Student: The target is a DUF4406 domain-containing protein from Bacteroidales: MKIYISLPISGHDIEQVEARCIFTAAMLQEQGHTPISPLELDHRDPEDYEAVIGTDITALLCCDAVYFCKDWETSRGCRLEYQAAKIYGKEIILEQ

The starting antibody Fv, numbered sequentially along each chain, is: VH: EVKLQQSGAELVKPGASVKLSCTASGFTFGYPITHWVKQRPGQGLEWIGRISNYNRKTKYDPKFQGKATITVDMYSNIAYLRLTSLTSEDTAVYYCGRYDSDDGLGLWGAGTTVTVSS VL: DIELTQSPSSVPVTLGESVSISCRSSTSLLEDSEYEILYWFLQRPGQSPQLLIYYVSNRASGVSDRFSGSGSGTDFTLRISRVEAGDFGVYYCLQLTKIPGTFGSGTKLEIK

Computed backbone of the complex, before any changes:
């Protein structure tokens, strides 16, 4: 499956976010999936939040499933992505 | 194939400023983090700082506060290192390194030599 | 700031031998951090750094399985089996777990 990775980014150490994305992607690849990380997306204007979240939602909607990392509920972006996944019938996978 | 191309060698006088560039080619911009590293002749590697393209936030080693400024141009996919008030201690090779989604800090430029000559 | 102490500073090695290089952190990289952002690089003479190992034990793409990384907390090791001519140069560890990032002092691998 093509799986979008949803995780908190704002307010976190970016180096730790990078590591989480890399390890999560590796796990999904080992299960035979194609991971899509928000850190790999072309955010042409990263200070334009609307454009950033729009790009993320577009990538999510092109996937079969969404993988939600721990503490996703604390993030406004992850909560938006959760609602998008529900509305558009994407498979929802929650990290234990 | 992704590559980092760094600007050419600089011969500058003490007290001047210089702006070095690091251009990503071969794929995506918006790559989240670019690091700058200094190496003086015959010495080890020193971390200067990094910029996150995701939010344009910078972090520096305190030794380079006021000396170095890291910026990025997202449209051209170029990261910059500006060095001010140059002294002989700034004579070094400066490398840019960049996050690679497969390997972490796996993409490196060939380095730019800065020579500060009185 | 975190200090990374590498040992040995230099090690002469015969082709085909194995060698271990140590990187010790002044503070645990797991203190208040989920991931140990520790890298190993090789810098051959006149070249830019080449990534070998990321996040303690993960080999970078295209890096030979003769290289392996291990450790946790304060003590980290790079092992090189069956040393080849292309392996000679200076090895550096780098931590980015806690900013500012810091490099180890380097370990020079030389022909015995």
């Amino acid at each position: 499956m093509k799986i979008y990775i949803s995780l908190p980014i704002s307010g976190h150490d970016i180096e730790q976010v990078e590591a989480r994305c890399i390890f999560t992607a590796a796990m999904l690849q080992e299960q035979g999936h194609t991971p899509i990380s928000p850190l790999e997306l072309d955010h042409r204007d990263p200070e334009d939040y609307e454009a950033v979240i729009g790009t993320d939602i577009t990538a999510l909607l092109c996937c079969d499933a969404v993988y939600f990392c721990k503490d996703w509920e604390t993030s406004r972006g992850c909560r938006l992505e959760y609602q998008a996944a529900k509305i558009y019938g994407k498979e929802i996978i929650l990290e234990q | 194939e992704v590559k980092l191309q760094q600007s050419g060698a600089e011969l500058v006088k003490p007290g001047a400023s210089v702006k070095l560039s690091c251009t990503a080619s071969g794929f995506t911009f918006g790559y989240p983090i670019t690091h700058w590293v200094k190496q003086r002749p015959g010495q080890g590697l020193e971390w200067i700082g990094r910029i996150s393209n995701y939010n344009r936030k910078t972090k520096y080693d305190p030794k380079f506060q006021g000396k170095a400024t890291i910026t990025v141009d997202m449209y051209s996919n170029i990261a910059y290192l500006r060095l001010t008030s140059l002294t002989s201690e700034d004579t070094a090779v400066y490398y840019c390194g960049r996050y690679d989604s497969d390997d972490g800090l796996g993409l490196w430029g060939a380095g730019t030599t800065v020579t500060v000559s009185s | 700031d975190i200090e990374l102490t590498q040992s040995p500073s230099s090690v002469p090695v015969t082709l085909g031998e194995s060698v271990s290089i140590s990187c010790r952190s002044s503070t645990s990289l797991l203190e208040d951090s989920e991931y140990e952002i520790l890298y190993w690089f090789l810098q051959r003479p006149g070249q830019s750094p080449q990534l070998l190992i990321y996040y303690v034990s993960n080999r970078a793409s295209g890096v030979s399985d003769r290289f392996s990384g291990s450790g946790s907390g304060t003590d980290f090791t790079l092992r090189i089996s069956r040393v080849e001519a292309g392996d000679f140069g200076v090895y550096y560890c780098l931590q980015l777990t806690k900013i500012p990032g810091t490099f180890g002092s380097g370990t020079k691998l030389e022909i015995k």

Tutor: All structures and binding effects here are computed estimates that only experiments could confirm.

Student: Is tryptophan in place of heavy-chain Tyr99, with lysine in place of light-chain Tyr55, a predicted upgrade or downgrade?

Tutor: A large downgrade, so the starting design remains the parent. Tyr99 in CDR-H3 packs against target Glu18 and Ile22, and Tyr55 in CDR-L2 covers target Ala19, Ile22 and Phe23. The variant has no reliable pose, but extra bulk or a charge on this greasy helix face could be responsible.

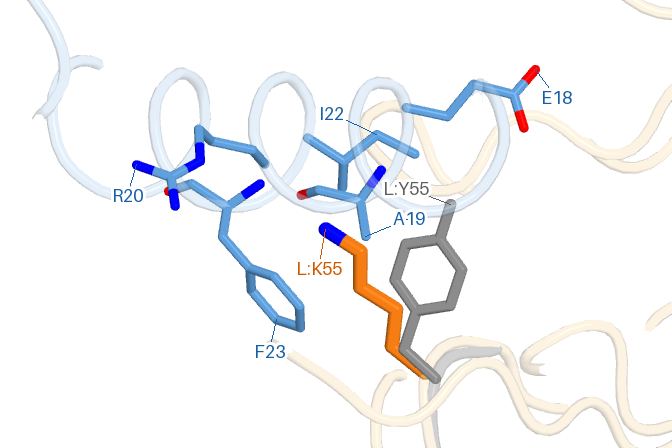
Lysine in place of light-chain Tyr55, overlaid on the parent's pose near Ala19, Ile22 and Phe23, with the old side chain gray, the new orange and target residues blue. Each close-up shows one of several predicted models, with close polar atoms joined by dashes; the text counts only contacts that most of the models share.

Student: Explain what tryptophan in place of heavy-chain Gly104 and histidine in place of light-chain Ile37 do to predicted binding.

Tutor: They impair it severely. Gly104 in CDR-H3 grazes target Ile22, and Ile37 in CDR-L1 rests against target Glu15. Either ring may be too bulky, though no dependable pose emerges to show it.

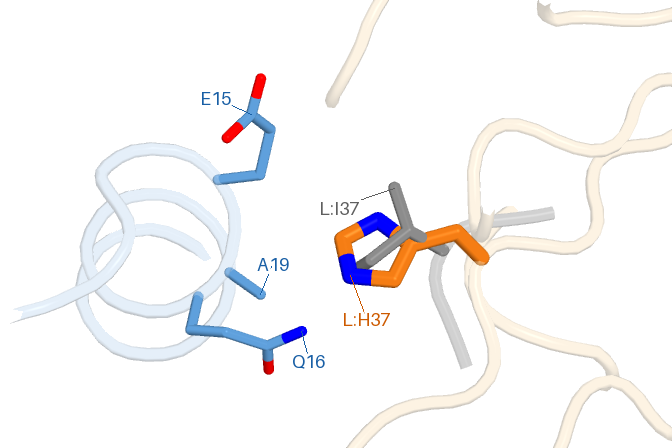
Histidine in place of light-chain Ile37, near target Glu15, Gln16 and Ala19.

Student: How do lysine in place of heavy-chain Phe29 and glutamate in place of heavy-chain Pro32 affect the computed favourability of binding?

Tutor: It goes down. In CDR-H1, Phe29's packing on target Asp42 gives way to a glancing contact with target Glu40, and Glu32 loses proline's light touch on target Glu18 and Leu39. Neighbouring heavy-chain Gly30 and Tyr31 gain contacts, apparently without compensating.

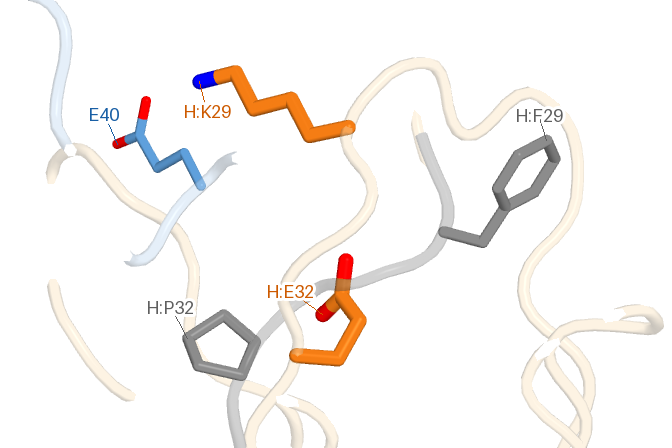
Lysine and glutamate in place of heavy-chain Phe29 and Pro32 near target Glu40, with the parent overlaid on the new pose.

Student: Tell me what leucine in place of heavy-chain Ser52 and asparagine in place of light-chain Ser33 do to predicted affinity.

Tutor: They lower it. Leu52 in CDR-H2 and Asn33 in CDR-L1 press more closely on target Ile14 and Gln16, respectively. However, heavy-chain Ile33 leaves target Ile14 and heavy-chain Tyr54 leaves target Ile9, suggesting that the added bulk displaces neighbours.

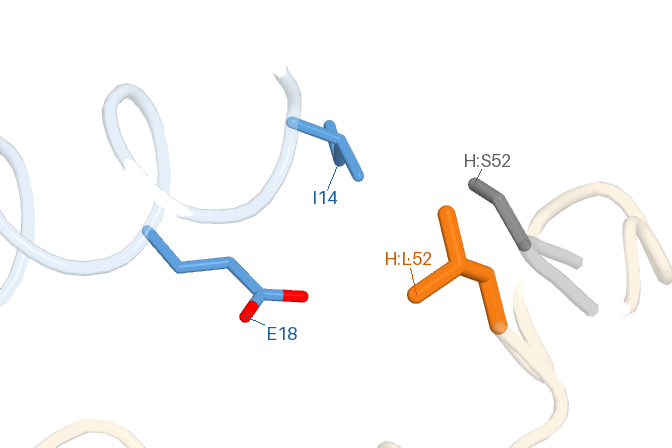
Leucine in place of heavy-chain Ser52, near target Ile14 and Glu18.

Student: Could lysine in place of heavy-chain Arg56 and asparagine in place of heavy-chain Asp100 cost the binder some grip?

Tutor: No, the predicted grip stays about the same, and the parent is kept. Position 56 in CDR-H2 stays positive and shifts from target Pro46 to Glu47. Position 100 in CDR-H3 only skims the target either way.

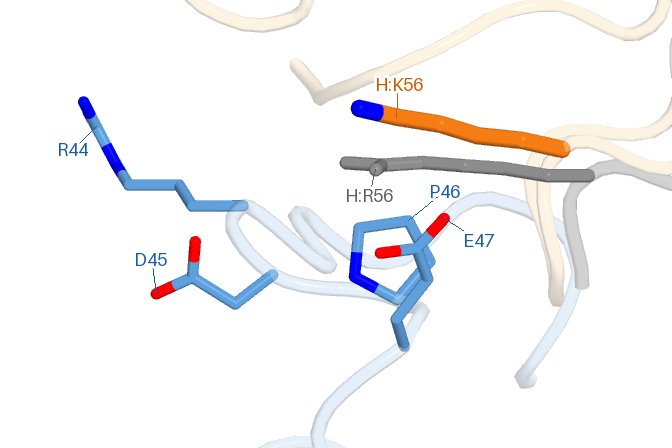
Lysine in place of heavy-chain Arg56, near target Pro46 and Glu47.

Student: Is aspartate in place of heavy-chain Ile33, with phenylalanine in place of light-chain Tyr35, an upgrade or a downgrade?

Tutor: Neither; a predicted sideways move, which is not kept. Phe35 in CDR-L1 preserves tyrosine's backbone hydrogen bond to target Gln16 and its packing on target Gln16, Ala19, Arg20 and Phe23, so the hydroxyl looks dispensable. Asp33 in CDR-H1 trades packing on target Ile14 and Glu18 for a like charge near Glu18, surprisingly without a net penalty.

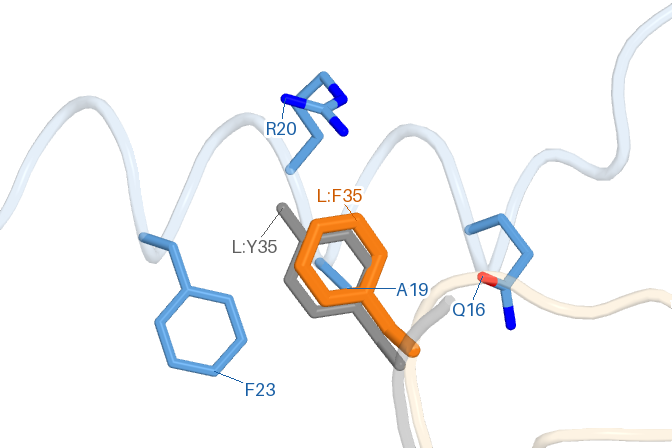
Phenylalanine in place of light-chain Tyr35, near target Gln16, Ala19, Arg20 and Phe23.

Student: Explain what glycine in place of heavy-chain Asp100 and asparagine in place of light-chain Tyr54 do to modelled binding.

Tutor: They leave it essentially unchanged, and the parent stays. Asp100 and the framework residue Tyr54 only brush target Ile22, so losing those contacts probably costs little.

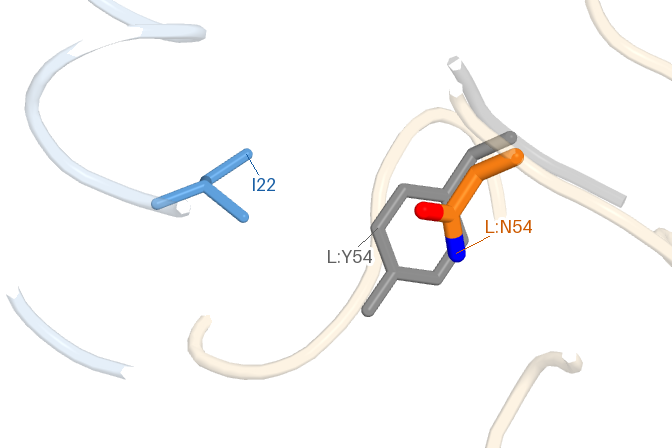
Asparagine in place of light-chain Tyr54, near target Ile22.

Student: How is computed favourability affected by histidine in place of light-chain Tyr35 and isoleucine in place of light-chain Tyr55?

Tutor: It goes down. His35 keeps the backbone bond to target Gln16 but stops packing against it, while Ile55 still reaches target Ala19, Ile22 and Phe23. Broad six-membered rings may cover this helix better, though either mutation could carry the loss.

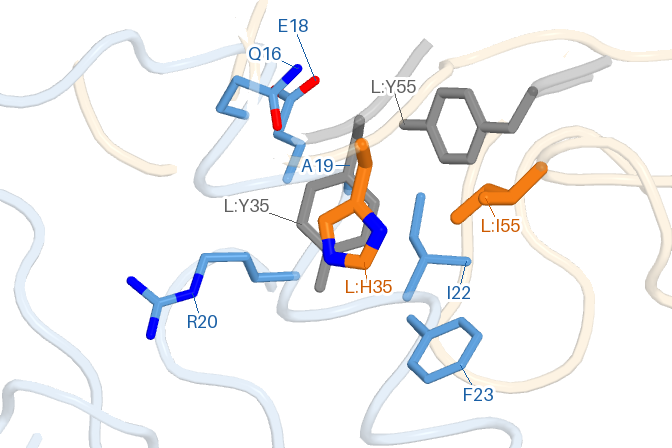
Histidine and isoleucine in place of light-chain Tyr35 and Tyr55, near target Gln16, Ala19, Ile22 and Phe23.

Student: Tell me what alanine in place of heavy-chain Ile33 and lysine in place of heavy-chain Asp102 do to predicted affinity.

Tutor: They raise it, and this variant becomes the parent. Ala33 gives up isoleucine's packing and merely grazes target Glu18. Lys102 in CDR-H3 brushes target Ile22, where aspartate had no stable contact. These contacts hardly explain the gain; reversing a negative charge near an acidic surface may help.

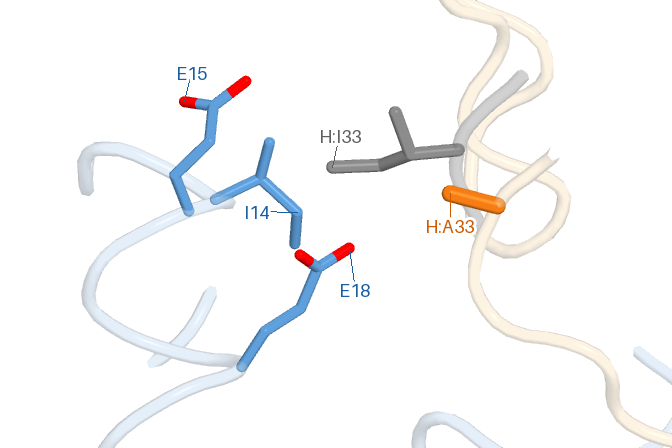
Alanine in place of heavy-chain Ile33, near target Ile14, Glu15 and Glu18.

Student: Could aspartate in place of heavy-chain Ser101 and lysine in place of light-chain Tyr35 weaken the grip?

Tutor: Yes, the predicted grip loosens greatly. Ser101 in CDR-H3 hydrogen-bonds to target Glu40, whereas aspartate leaves it, plausibly repelled. Lys35 stops packing on target Gln16 and the likewise positive Arg20. Light-chain Glu34 also loses its salt bridge to Arg20 and its backbone bond to Gln16.

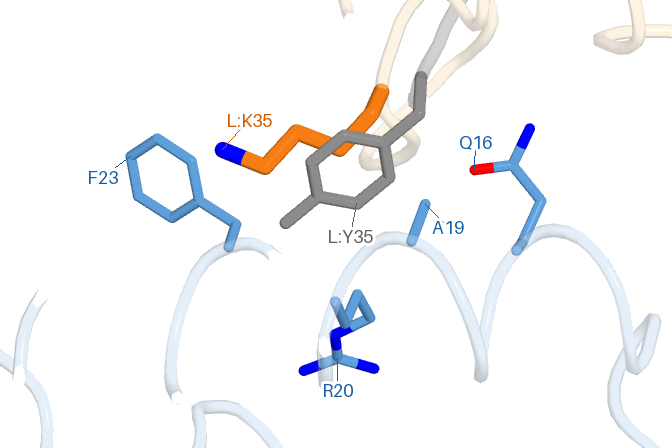
Lysine in place of light-chain Tyr35, near target Gln16, Ala19, Arg20 and Phe23.

Student: Is isoleucine in place of heavy-chain Ala33, with threonine in place of heavy-chain Ser52, an upgrade or a downgrade?

Tutor: A predicted downgrade. Ile33 regains its packing on target Ile14 and Glu18, and Thr52 also presses on Ile14, which serine only skims. Two branched side chains may crowd this spot.

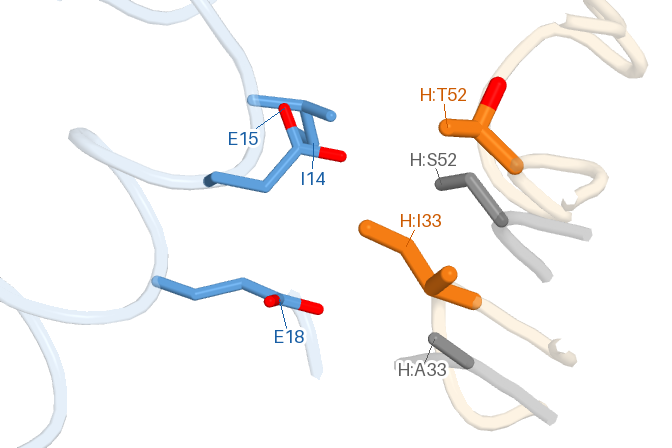
Isoleucine and threonine in place of heavy-chain Ala33 and Ser52, near target Ile14 and Glu18.

Student: Explain what valine in place of heavy-chain Tyr99 and lysine in place of light-chain Tyr54 do to predicted binding.

Tutor: They leave it about the same, so the parent stands. Valine loses tyrosine's hydrogen bond to the target Glu18 backbone and most packing on Glu18 and Ile22, while Lys54 still grazes target Ile22. New contacts, including light-chain Asn58 on target Phe23, may compensate.

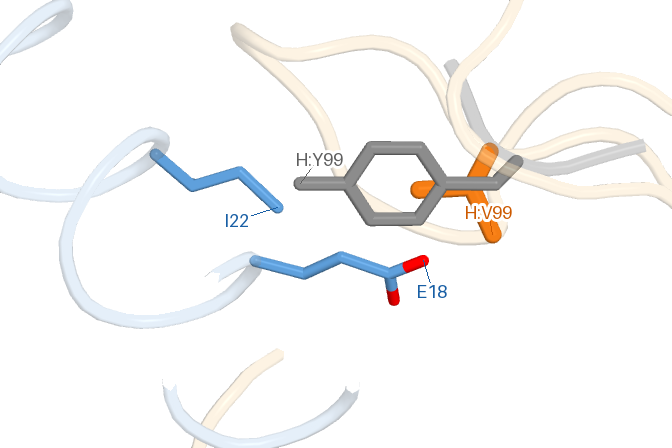
Valine in place of heavy-chain Tyr99, near target Glu18 and Ile22.

Student: How do proline in place of heavy-chain Ser101 and threonine in place of heavy-chain Asp103 affect computed favourability?

Tutor: It goes up, making this the new parent. Pro101 loses serine's hydrogen bond but still packs on target Glu40. Thr103 brushes target Ile22, where aspartate made no lasting contact, and heavy-chain Ser52 settles against target Ile14. A stiffer CDR-H3, one less negative charge, or both could explain the gain.

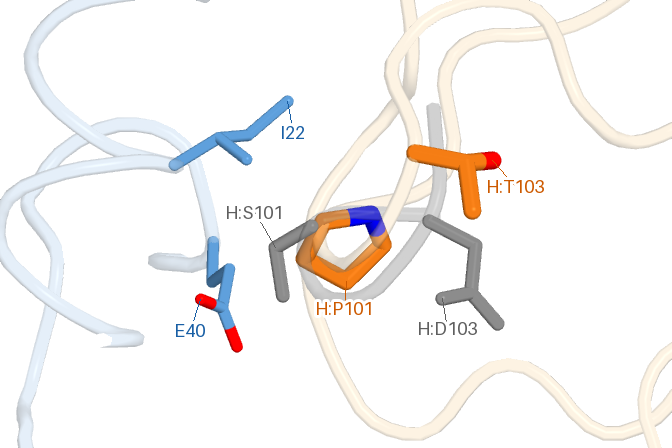
Proline and threonine in place of heavy-chain Ser101 and Asp103, near target Ile22 and Glu40.

Student: Tell me what glutamine in place of heavy-chain Ser52 and tyrosine in place of light-chain Thr97 do to predicted affinity.

Tutor: They lower it. Gln52 still packs on target Ile14, and position 97 in CDR-L3 still only skims target Gln16. Heavy-chain Phe29 loses the contact it has in this parent with target Glu40. The cause is unclear, though enlarging Ser52 again accompanies a loss.

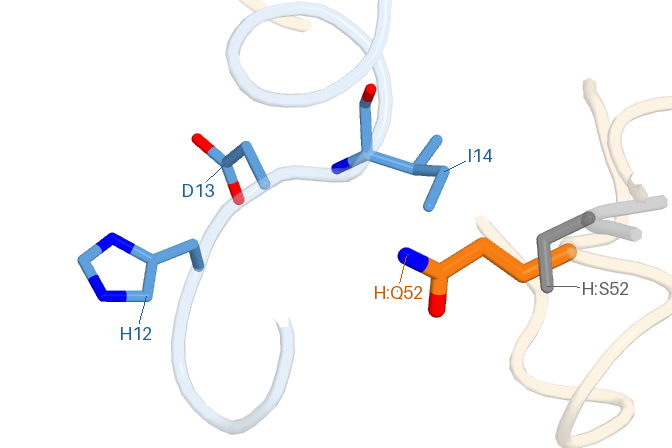
Glutamine in place of heavy-chain Ser52, near target His12, Asp13 and Ile14.

Student: Could isoleucine in place of heavy-chain Asn53 and aspartate in place of light-chain Tyr35 cost some grip?

Tutor: Yes, the modelled grip loosens. Ile53 in CDR-H2 packs on target Pro46 but cannot make asparagine's hydrogen bond to the target Leu39 backbone. Asp35 gains a salt bridge to target Arg20, yet covers less of the helix, and light-chain Glu34 loses its bonds to Arg20 and Gln16. The bridge seems merely to change hands.

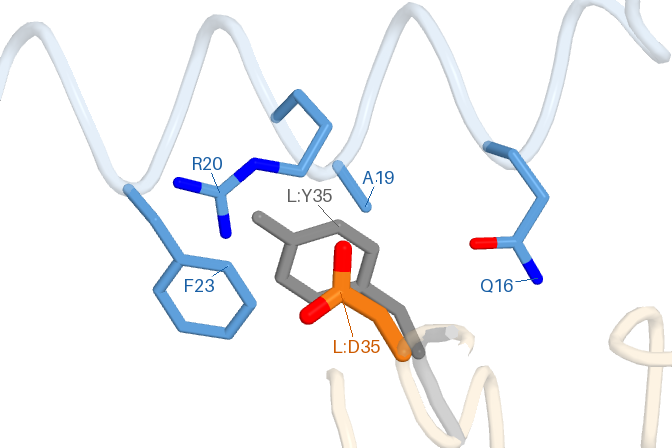
Aspartate in place of light-chain Tyr35, near target Gln16, Ala19, Arg20 and Phe23.

Student: Is threonine in place of light-chain Ile37, with tyrosine in place of light-chain Thr97, an upgrade or a downgrade?

Tutor: A large predicted downgrade. Ile37 lightly touches target Glu15, Gln16 and Ala19; threonine reaches only Ala19, and Tyr97 still just grazes Gln16. Light-chain Glu34 and Tyr35 both lose their backbone bonds to Gln16, suggesting that CDR-L1 is unseated, despite new heavy-chain salt bridges.

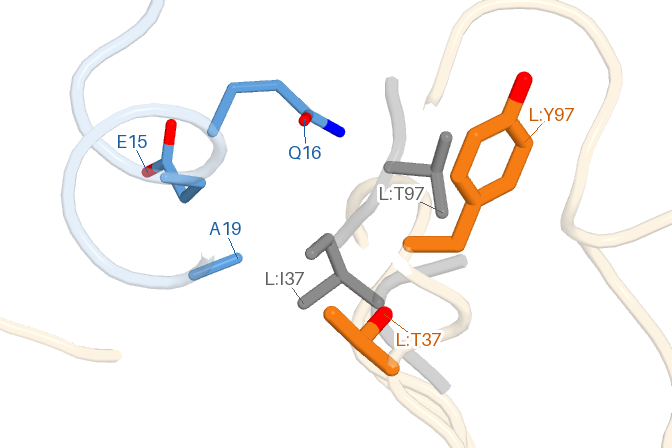
Threonine and tyrosine in place of light-chain Ile37 and Thr97, near target Glu15, Gln16 and Ala19.

Student: Explain what glycine in place of heavy-chain Arg50 and asparagine in place of light-chain Tyr55 do to predicted binding.

Tutor: They impair it severely. Glycine removes the salt bridge from CDR-H2 to target Glu15. The small, polar Asn55 keeps target Phe23 but loses Ala19 and Ile22, and light-chain Glu34 again lets go of target Gln16 and Arg20. Either mutation could dominate.

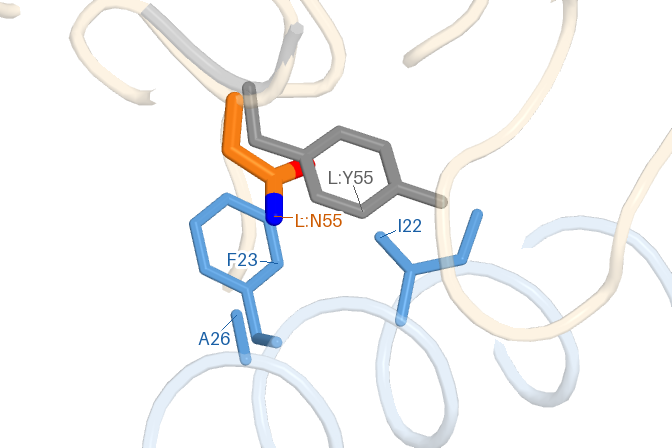
Asparagine in place of light-chain Tyr55 near target Ile22, Phe23 and Ala26, with the parent overlaid on the new pose.

Student: Which design comes out best?

Tutor: The parent carrying heavy-chain Ala33, Pro101, Lys102 and Thr103. It is predicted to bind far better than the start, with moderate confidence in its interface: VH: EVKLQQSGAELVKPGASVKLSCTASGFTFGYPATHWVKQRPGQGLEWIGRISNYNRKTKYDPKFQGKATITVDMYSNIAYLRLTSLTSEDTAVYYCGRYDPKTGLGLWGAGTTVTVSS VL: DIELTQSPSSVPVTLGESVSISCRSSTSLLEDSEYEILYWFLQRPGQSPQLLIYYVSNRASGVSDRFSGSGSGTDFTLRISRVEAGDFGVYYCLQLTKIPGTFGSGTKLEIK

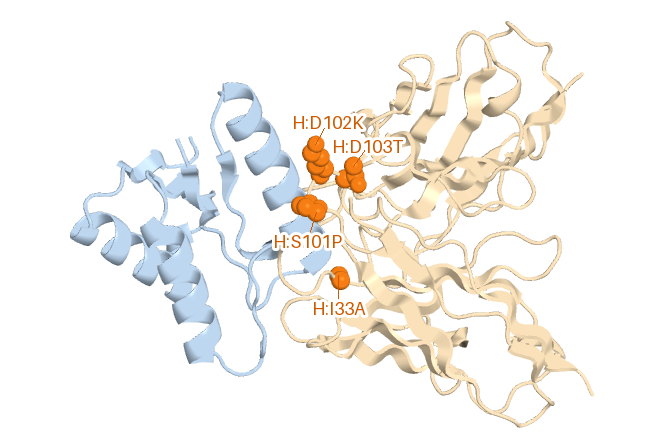
The final complex, with the target pale blue, the binder pale orange and side chains that differ from the start as orange spheres.

Student: What does this target want from a binder?

Tutor: The predictions favor aromatic rings at light-chain 35 and 55 over target Ala19, Ile22 and Phe23, with light-chain Ile37 retained and CDR-L1's backbone bonded to target Gln16. They favor complementary charges: light-chain Glu34 for target Arg20, and heavy-chain Arg50 for target Glu15.

Along the target's Leu39 to Pro46 stretch, the best model uses heavy-chain Gly30 and Asn53 for hydrogen bonds to the backbone, and heavy-chain Phe29, Tyr54, Arg56, Met74 and Pro101 for packing. Small residues at heavy-chain 33 and 52 and a less acidic CDR-H3 also look preferable.

Because every step pairs two mutations, individual effects remain inferences. Still, the predictions argue against crowding target Ile14, putting tryptophan at heavy-chain 99 or 104, facing target Glu40 with aspartate, or trading either light-chain ring for a charged or small polar side chain.